# Nanobody design review: an excisionase-family DNA binding domain

The target was the excisionase-family DNA binding domain from Sedimentisphaera salicampi.

Target sequence: MKLKNINQIANELDLPLSWIKEQVEAGKIPCLRIGRKYKFELEAVKASLAEMAAKRKEVKPKQAESAMLTSGQVRAKLNVGKTLFYEMLSDGRIGVRPLRAGRKLLFPAAELERWFEASIEAGGFIPADRWRQYKSRGGK

Starting nanobody, numbered sequentially along the chain: DVQLQASGGGSVQAGGSLRLSCVASQNIDDFFALGWYRQVPGSQRERVALIIEDFISYAGSVEGRFTISRDNAKNSIYLQMNNLKPEDSAVYYCRARDYGTYWGQGTQVTVSS

Predicted structure:
């Protein structure tokens, strides 16, 4: 039995490191804490991921069908009220620029998810002018 | 190169009415947020009214007295101001937002007791 670090697990499973970290913090991936480091046993991690995949197939994916989100769907995702949401949008505190469909606003779902994840890492919502700058540099 | 031209300001007695107009140099459907702001000397600009989608919001101090509207055919937004009070005296600015923020030049409103 050979223990691996989190980078080795991410590489061997071909999965994003940030996603693996999230699953570890949620207690969904088995690990050992040795000192300040987390160690993993590859087959135990694979078994846990296989179980997650089986459960996800039984639960209909909620998001996969829509490329665009309405303002109401974005508000629900951010867990903010209607007035606060529109004030944030007006002030450029929602990083993603909506597309207009008549009077309705539609938000690209994939971009919104990337913006939300980046905002969590930054410790606050990334404003529109900074998010535009991030996108123009290729987003690595 | 977006220009917003605000007009309709002036002097009026308390209890009176004014209608502000703001004409955009391009189609106002290019902006997702439209609004009116005001500023008195020595203070920050404050939001008076906002339109995004079907959502309309007013500052508490003007709710029930002011009405924001738009006319897409005329590339214009309006602020109808009724029952004006001396504390409504300010320079009023129209605002439009897409990626950037665009301001009108401002129009003075003066309300006398």
């Amino acid at each position: 039995m050979k223990l691996k670090n989190i980078n080795q697990i991410a590489n061997e499973l071909d999965l994003p490191l940030s996603w693996i970290k999230e699953q570890v913090e949620a207690g969904k991936i088995p690990c050992l804490r040795i000192g300040r480091k987390y160690k993993f046993e590859l087959e135990a991690v694979k078994a846990s991921l296989a179980e997650m995949a089986a459960k996800r197939k039984e639960v209909k994916p909620k998001q996969a069908e829509s490329a665009m989100l309405t303002s109401g769907q974005v508000r629900a995702k951010l867990n903010v009220g209607k007035t606060l949401f529109y004030e944030m949008l007006s002030d450029g505190r929602i990083g993603v620029r909506p597309l207009r469909a008549g009077r309705k606003l539609l938000f690209p779902a994939a971009e919104l998810e990337r913006w939300f994840e980046a905002s969590i890492e930054a410790g606050g919502f990334i404003p529109a002018d900074r998010w535009r700058q991030y996108k123009s540099r290729g987003g690595k | 190169d977006v220009q917003l031209q605000a007009s309709g300001g002036g002097s009026v007695q308390a209890g009176g009415s004014l209608r502000l107009s703001c004409v955009a140099s391009q189609n106002i459907d290019d902006f997702f947020a439209l609004g009116w702001y005001r500023q008195v000397p020595g203070s920050q600009r404050e939001r008076v009214a906002l339109i995004i989608e079907d959502f309309i919001s007013y500052a508490g101090s003007v709710e029930g007295r002011f009405t924001i509207s738009r006319d897409n055919a005329k590339n214009s937004i309006y602020l109808q101001m009724n029952n004006l009070k001396p504390e409504d005296s300010a320079v009023y600015y129209c605002r439009a937002r897409d990626y950037g923020t665009y301001w009108g030049q401002g129009t003075q409103v003066t309300v006398s007791s």

All structures and all changes in binding were computational predictions, and none was confirmed by measurement.

## CDR2 and CDR3

The predicted outcome of D54Y+F55Y+G100D for engagement of the target was an improvement. Binder Asp54 had only grazed target Arg103, whereas Tyr54 packed against it, and binder Glu53 gained a backbone hydrogen bond to the same arginine. Tyr55 kept the phenylalanine's packing on target Lys82, Thr83 and Tyr86. In CDR3, Asp100 formed a salt bridge with target Arg132, where glycine had made no lasting contact. Either arginine could have contributed to the gain, and all three edits were carried forward.

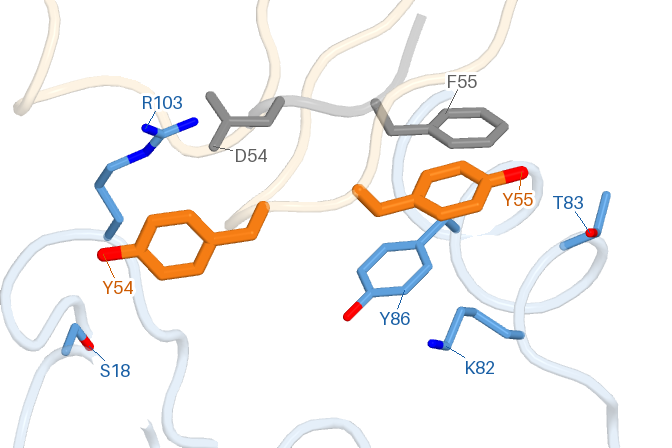
F55Y and D54Y are shown near target Lys82, Thr83, Tyr86 and Arg103, with old side chains in gray, new ones in orange and target residues in blue. Here and below, any dashes link polar atoms that lie close in one sampled model; some don't hold up in repeat predictions, and the text doesn't count them.

My read on I28L+Y54D+Y55F+D100G was a probable loss in affinity. This design undid the previous edits and changed binder position 28, which had no lasting target contact as either residue. The packing on target Arg103, the backbone hydrogen bond to it and the salt bridge to target Arg132 all disappeared. That supported the value of the earlier trio as a group, and the running best stayed.

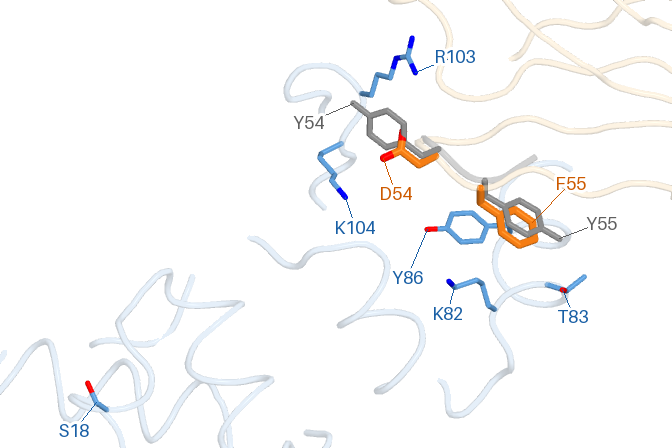
Y55F and Y54D are shown with target Lys82, Thr83, Tyr86, Arg103 and Lys104.

Y55E+D98Y in the binder greatly weakened predicted binding to the target. The design could not be placed reliably, so its new contacts were unknown. Binder Tyr55 had lain against target Lys82, Thr83 and Tyr86, and binder Asp98 had formed a salt bridge with target Arg97. Glutamate lacks the ring's broad surface and tyrosine lacks the charge, so either edit could have been costly. Neither was kept.

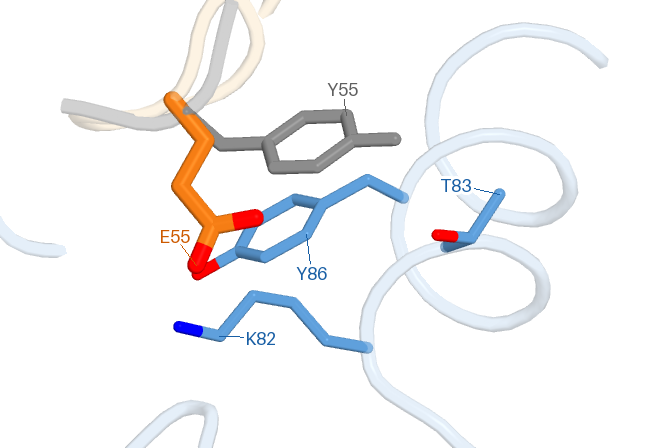
Y55E is laid onto the earlier design's pose beside target Lys82, Thr83 and Tyr86.

Carrying E53L+R95M, the binder formed a predicted interaction far weaker than that of the running best, and no dependable binding geometry emerged. Binder Glu53 had hydrogen-bonded to target Ser71, Tyr86 and the backbone of Leu105. Binder Arg95 had hydrogen-bonded to both the side chain and backbone of target Ser90. Hydrophobic side chains cannot reproduce these bonds, which probably explained the loss, and the pair was dropped.

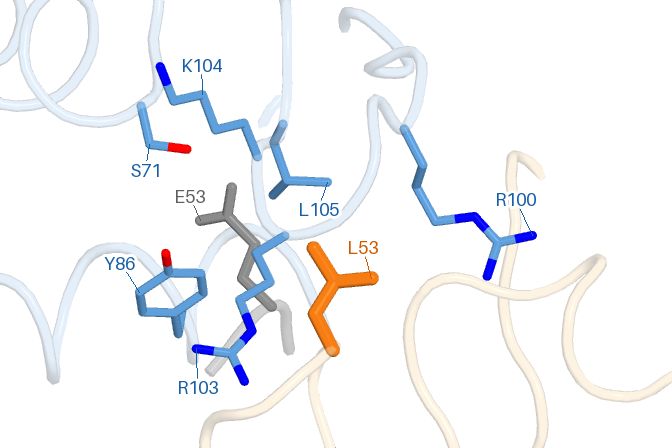
E53L is shown among target Ser71, Tyr86, Arg103, Lys104 and Leu105.

## CDR1 and the surface around target Pro98

With F32G+R97Q, the modelled complex appeared much less stable than the running best, and its arrangement was uncertain. Binder Phe32 had covered a hydrophobic patch formed by target Leu89, Pro98 and Leu105, while binder Arg97 had only brushed the target. Glycine would leave that patch bare and loosen the loop, making it the likelier cause, though it was not tested alone. Both edits were discarded.

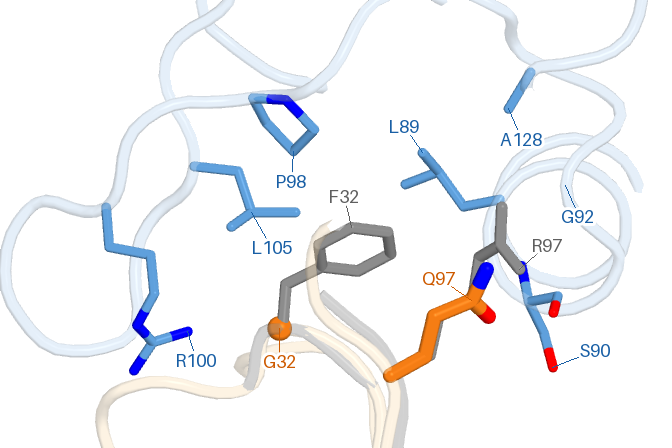
F32G and R97Q are laid onto the earlier design's pose near target Leu89, Ser90, Pro98 and Leu105.

For D29F+D98Y, the predicted outcome was a large loss, with no trustworthy model of the complex. Binder Asp29 had bonded to target Arg100 through its backbone, which phenylalanine could in principle also do. D98Y again removed the partner of target Arg97. Its presence in two heavy losses cast suspicion on it without isolating it, and the running best was unchanged.

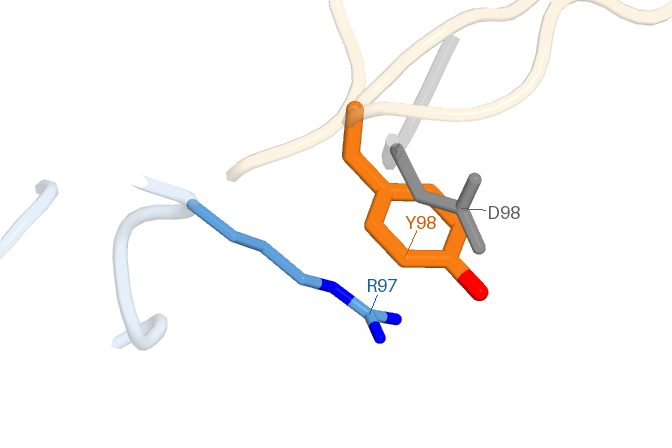
D98Y is laid onto the earlier design's pose next to target Arg97.

I read F32A+I51V+I52L+R97I as a probable steep drop in affinity. The binder found no convincing position on the target. Binder Ile51 and Arg97 had made only glancing contacts, but Ile52 had packed on target Tyr86, Leu89 and Ser90, and leucine would alter that fit. Alanine also removed most of the hydrophobic bulk at binder position 32, as glycine had. None of these edits was retained.

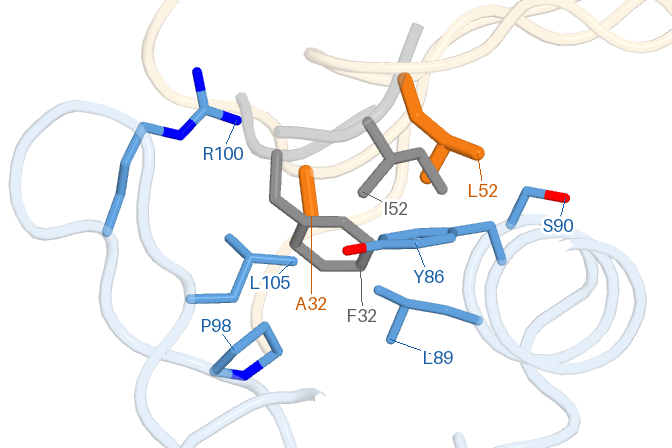
I52L and F32A are shown with target Tyr86, Leu89, Ser90, Pro98 and Leu105.

## The target helix from Tyr86 to Ser90

F32I+L50Y strengthened the binder's predicted hold on the target. Binder Ile32 gave up target Leu89 but still packed on Pro98 and Leu105, so an aromatic ring was apparently dispensable there. Binder Leu50 had reached only target Ser90. Tyr50 added packing on target Tyr86 and a hydrogen bond to the backbone of Glu87, plausibly because it combines a long, flat surface with a polar tip. Framework Arg70 of the binder also came to rest on target Arg103. This design became the running best.

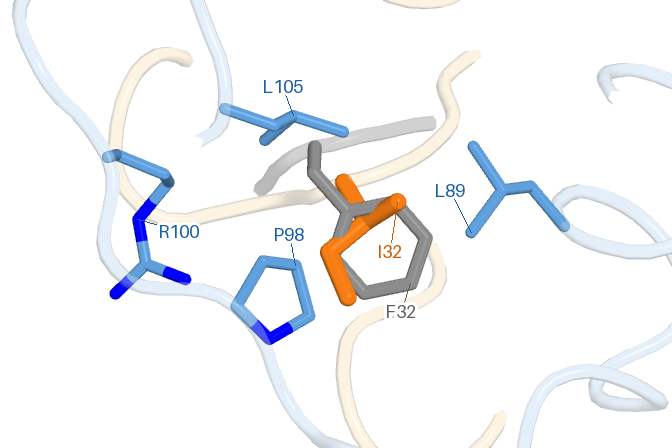
F32I is shown beside target Leu89, Pro98, Arg100 and Leu105.

With D29Y+D30Y+Y50R+Y54F, the computed interaction was far weaker than that of the running best. Binder Arg50 kept only the contact with target Ser90, and Phe54 scarcely reached target Arg103. In CDR1, Tyr29 kept its backbone bond to target Arg100 and added packing, while Tyr30 lost its own bond to that residue. The salt bridge from binder Arg47 to target Asp91 also went. The thinner CDR2 contacts probably outweighed the scattered gains, and the design was set aside.

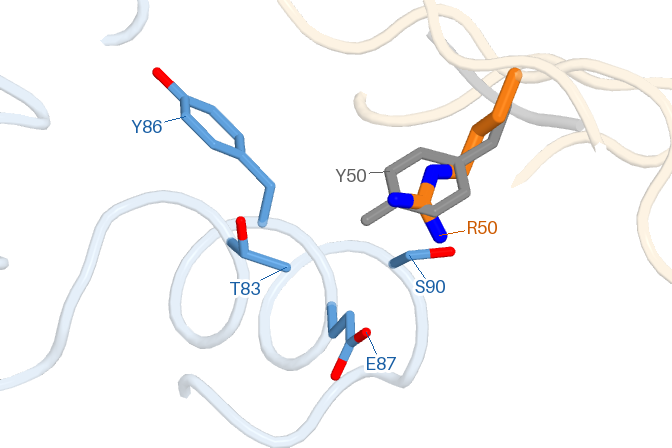
Y50R is shown against target Thr83, Tyr86, Glu87 and Ser90.

Carrying I52V+S57G, the predicted complex appeared more stable than the running best. Binder Val52 packed on the same target residues as isoleucine, namely Tyr86, Leu89 and Ser90, and position 57 made no lasting contact before or after. The differences lay nearby: binder Ala33 packed on target Ser90, and binder Arg47 and Tyr50 engaged target Glu87 through a salt bridge and packing, respectively. Binder Asp29 lost its bond to target Arg100. The edits may have let the binder settle better against the helix, and both were carried forward.

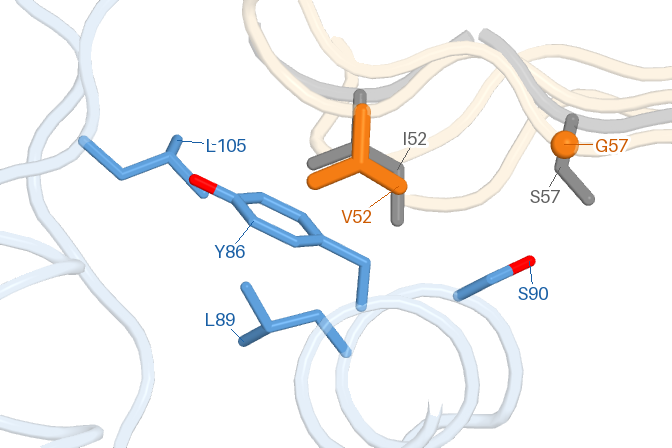
I52V and S57G are shown with target Tyr86, Leu89, Ser90 and Leu105.

## CDR1, CDR3 and the target's arginines

The computed effect of I28L+D30Y+F31W+Y99E on target engagement was an improvement. Binder Glu99 kept the tyrosine's packing on target Arg97 and Arg132, gave up Ala128 and added a salt bridge to Arg132. An acid suited this basic patch and offered the most direct explanation, although it was not isolated. Binder Leu28 and Trp31 made no lasting contacts, and Tyr30 exchanged a backbone bond to target Arg100 for a light touch. Binder Ile32 shifted from target Leu105 to Arg100, and binder Asp29 packed on target Arg103. All four edits joined the running best.

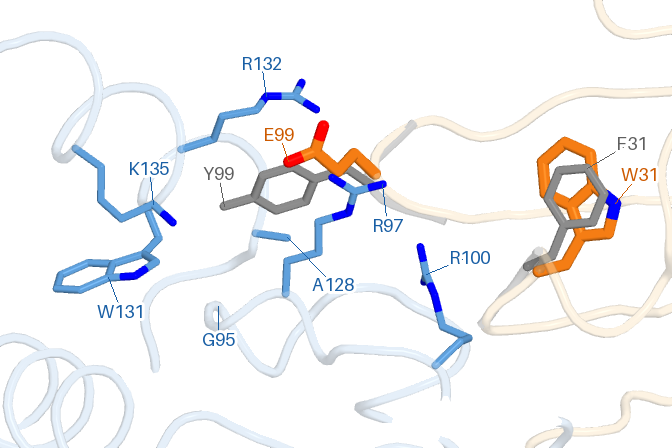
Y99E and F31W are shown with target Arg97, Arg100, Ala128 and Arg132.

## Binder positions 50 and 53 and their surroundings

My reading of Y50I+E53W was a likely loss in affinity. Binder Ile50 touched only target Glu87, giving up the tyrosine's hydrogen bond and its packing on Tyr86 and Ser90. Binder Trp53 packed on target Arg100, Arg103 and Leu105 and bonded to the backbone of Gly102, but lost the glutamate's bonds to Ser71, Tyr86 and Leu105. The new packing apparently did not repay those losses, and the edits were dropped.

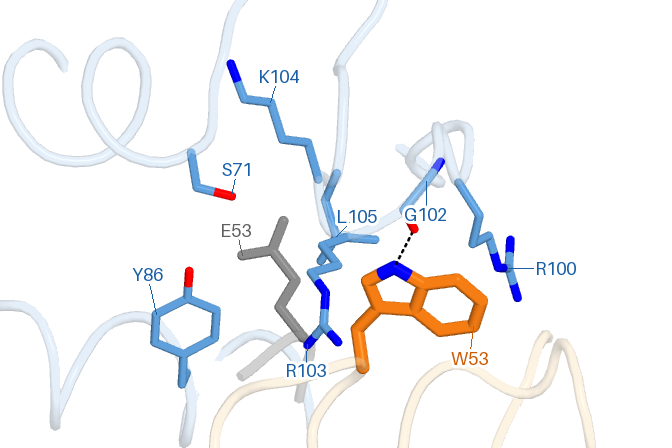
E53W is shown among target Ser71, Tyr86, Arg100, Gly102, Arg103 and Leu105.

Y30D+Y50N+E99D sharply weakened modelled binding. Binder position 30 remained marginal, and Asp99 formed salt bridges with both target Arg97 and Arg132. Binder Asn50, however, offered only a hydrogen bond to target Ser90 in place of the tyrosine's broad coverage, and CDR1 lost packing on target Arg100, Gly102 and Arg103. The extra salt bridge seemed unable to replace that surface, so the running best stood.

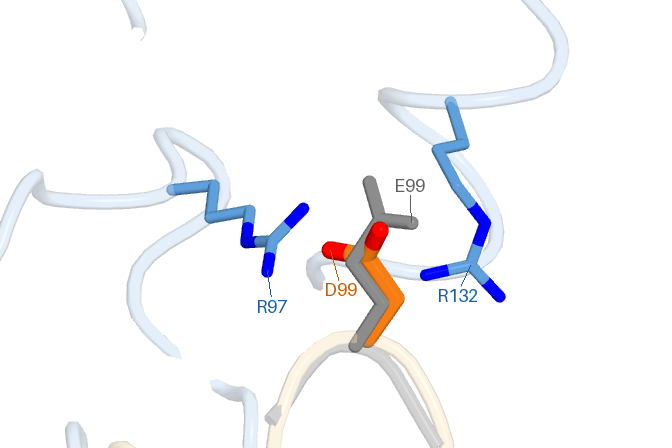
E99D is shown with target Arg97 and Arg132.

Carrying E53D+D98E, the binder was predicted to interact far more weakly than the running best, and its placement was unresolved. Both edits preserved charge and changed length by one carbon. Binder Asp98 by then only skimmed target Arg97 and Arg100, whereas Glu53 held its hydrogen bonds to target Ser71, Tyr86 and Leu105. Aspartate may have been too short to reach those partners, though an effect of D98E could not be excluded. Neither edit was kept.

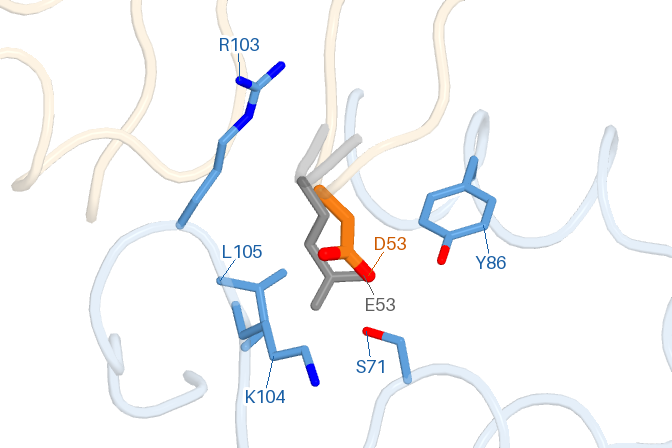
E53D is laid onto the earlier design's pose near target Ser71, Tyr86, Arg103, Lys104 and Leu105.

With Y50L+Y54D, the computed complex appeared far less stable than the running best. Both positions reverted to their starting residues. Binder Leu50 packed on target Glu87 and Ser90 but lost Tyr86 and the backbone hydrogen bond. Binder Asp54 traded packing on target Arg103 for a salt bridge, while binder Glu53 lost its backbone bond to that arginine. Charge pairing evidently did not make up for removing both rings, and the tyrosines stayed.

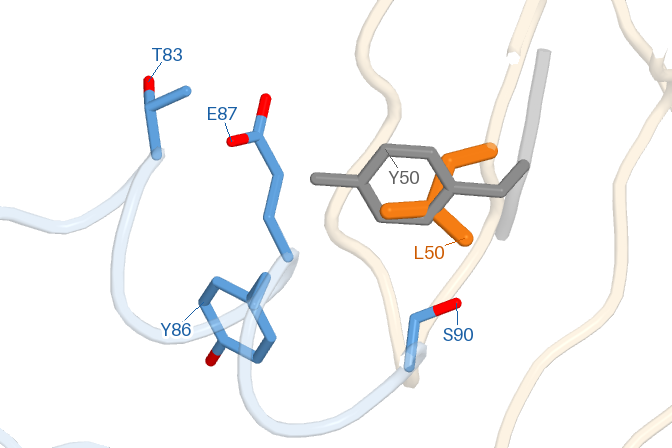
Y50L is shown against target Thr83, Tyr86, Glu87 and Ser90.

The predicted outcome of I32Y+Y50R+E53Q+Y54D was a large loss, and no reliable contacts could be read from the model. The design replaced binder Ile32, which had packed on target Pro98 and Arg100, removed the tyrosines that lay on target Tyr86 and Arg103, and neutralized binder Glu53. With so many interface positions changed together, no single cause could be assigned, and it was not adopted.

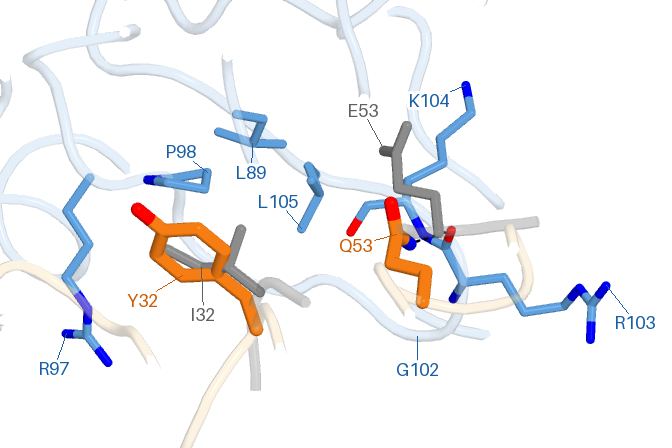
E53Q and I32Y are shown with target Leu89, Pro98, Arg103, Lys104 and Leu105.

## The complex as a whole

The best design overall carried I28L+D30Y+F31W+F32I+L50Y+I52V+D54Y+F55Y+S57G+Y99E+G100D. It was predicted to bind far better than the starting nanobody, with a confidently modelled interface.

Final sequence: DVQLQASGGGSVQAGGSLRLSCVASQNLDYWIALGWYRQVPGSQRERVAYIVEYYIGYAGSVEGRFTISRDNAKNSIYLQMNNLKPEDSAVYYCRARDEDTYWGQGTQVTVSS

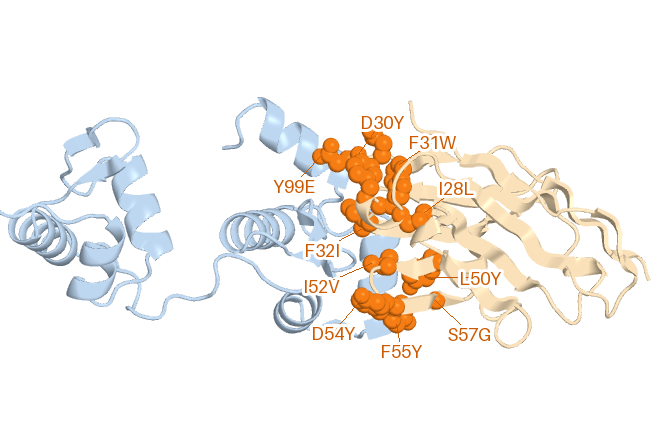
The whole final complex is shown with the target in pale blue, the binder in pale orange and side chains that differ from the start as orange spheres.

## What this target wants from a binder

The predictions favored broad coverage of the target helix around Tyr86 and Ser90. The binder supplied it with tyrosine at 50, a compact branched residue such as valine at 52, and an aromatic ring at 55. Binder Arg47 paired with target Glu87 and Asp91, and binder Arg95 hydrogen-bonded to target Ser90.

They also favored glutamate at binder position 53, bridging target Ser71, Tyr86 and the Leu105 backbone, with Tyr54 lying against target Arg103. Binder position 32 suited a sizeable hydrophobic side chain over target Pro98, and acids at binder positions 99 and 100 complemented target Arg132.

The predictions disfavored designs that replaced binder Glu53, Tyr50, Tyr54 or Asp98, put glutamate at 55, or shrank position 32 to glycine or alanine. Every edit was tested in combination, so these preferences remained inferences. Added salt bridges accompanied gains when the central packing was intact, but did not rescue designs that had lost it.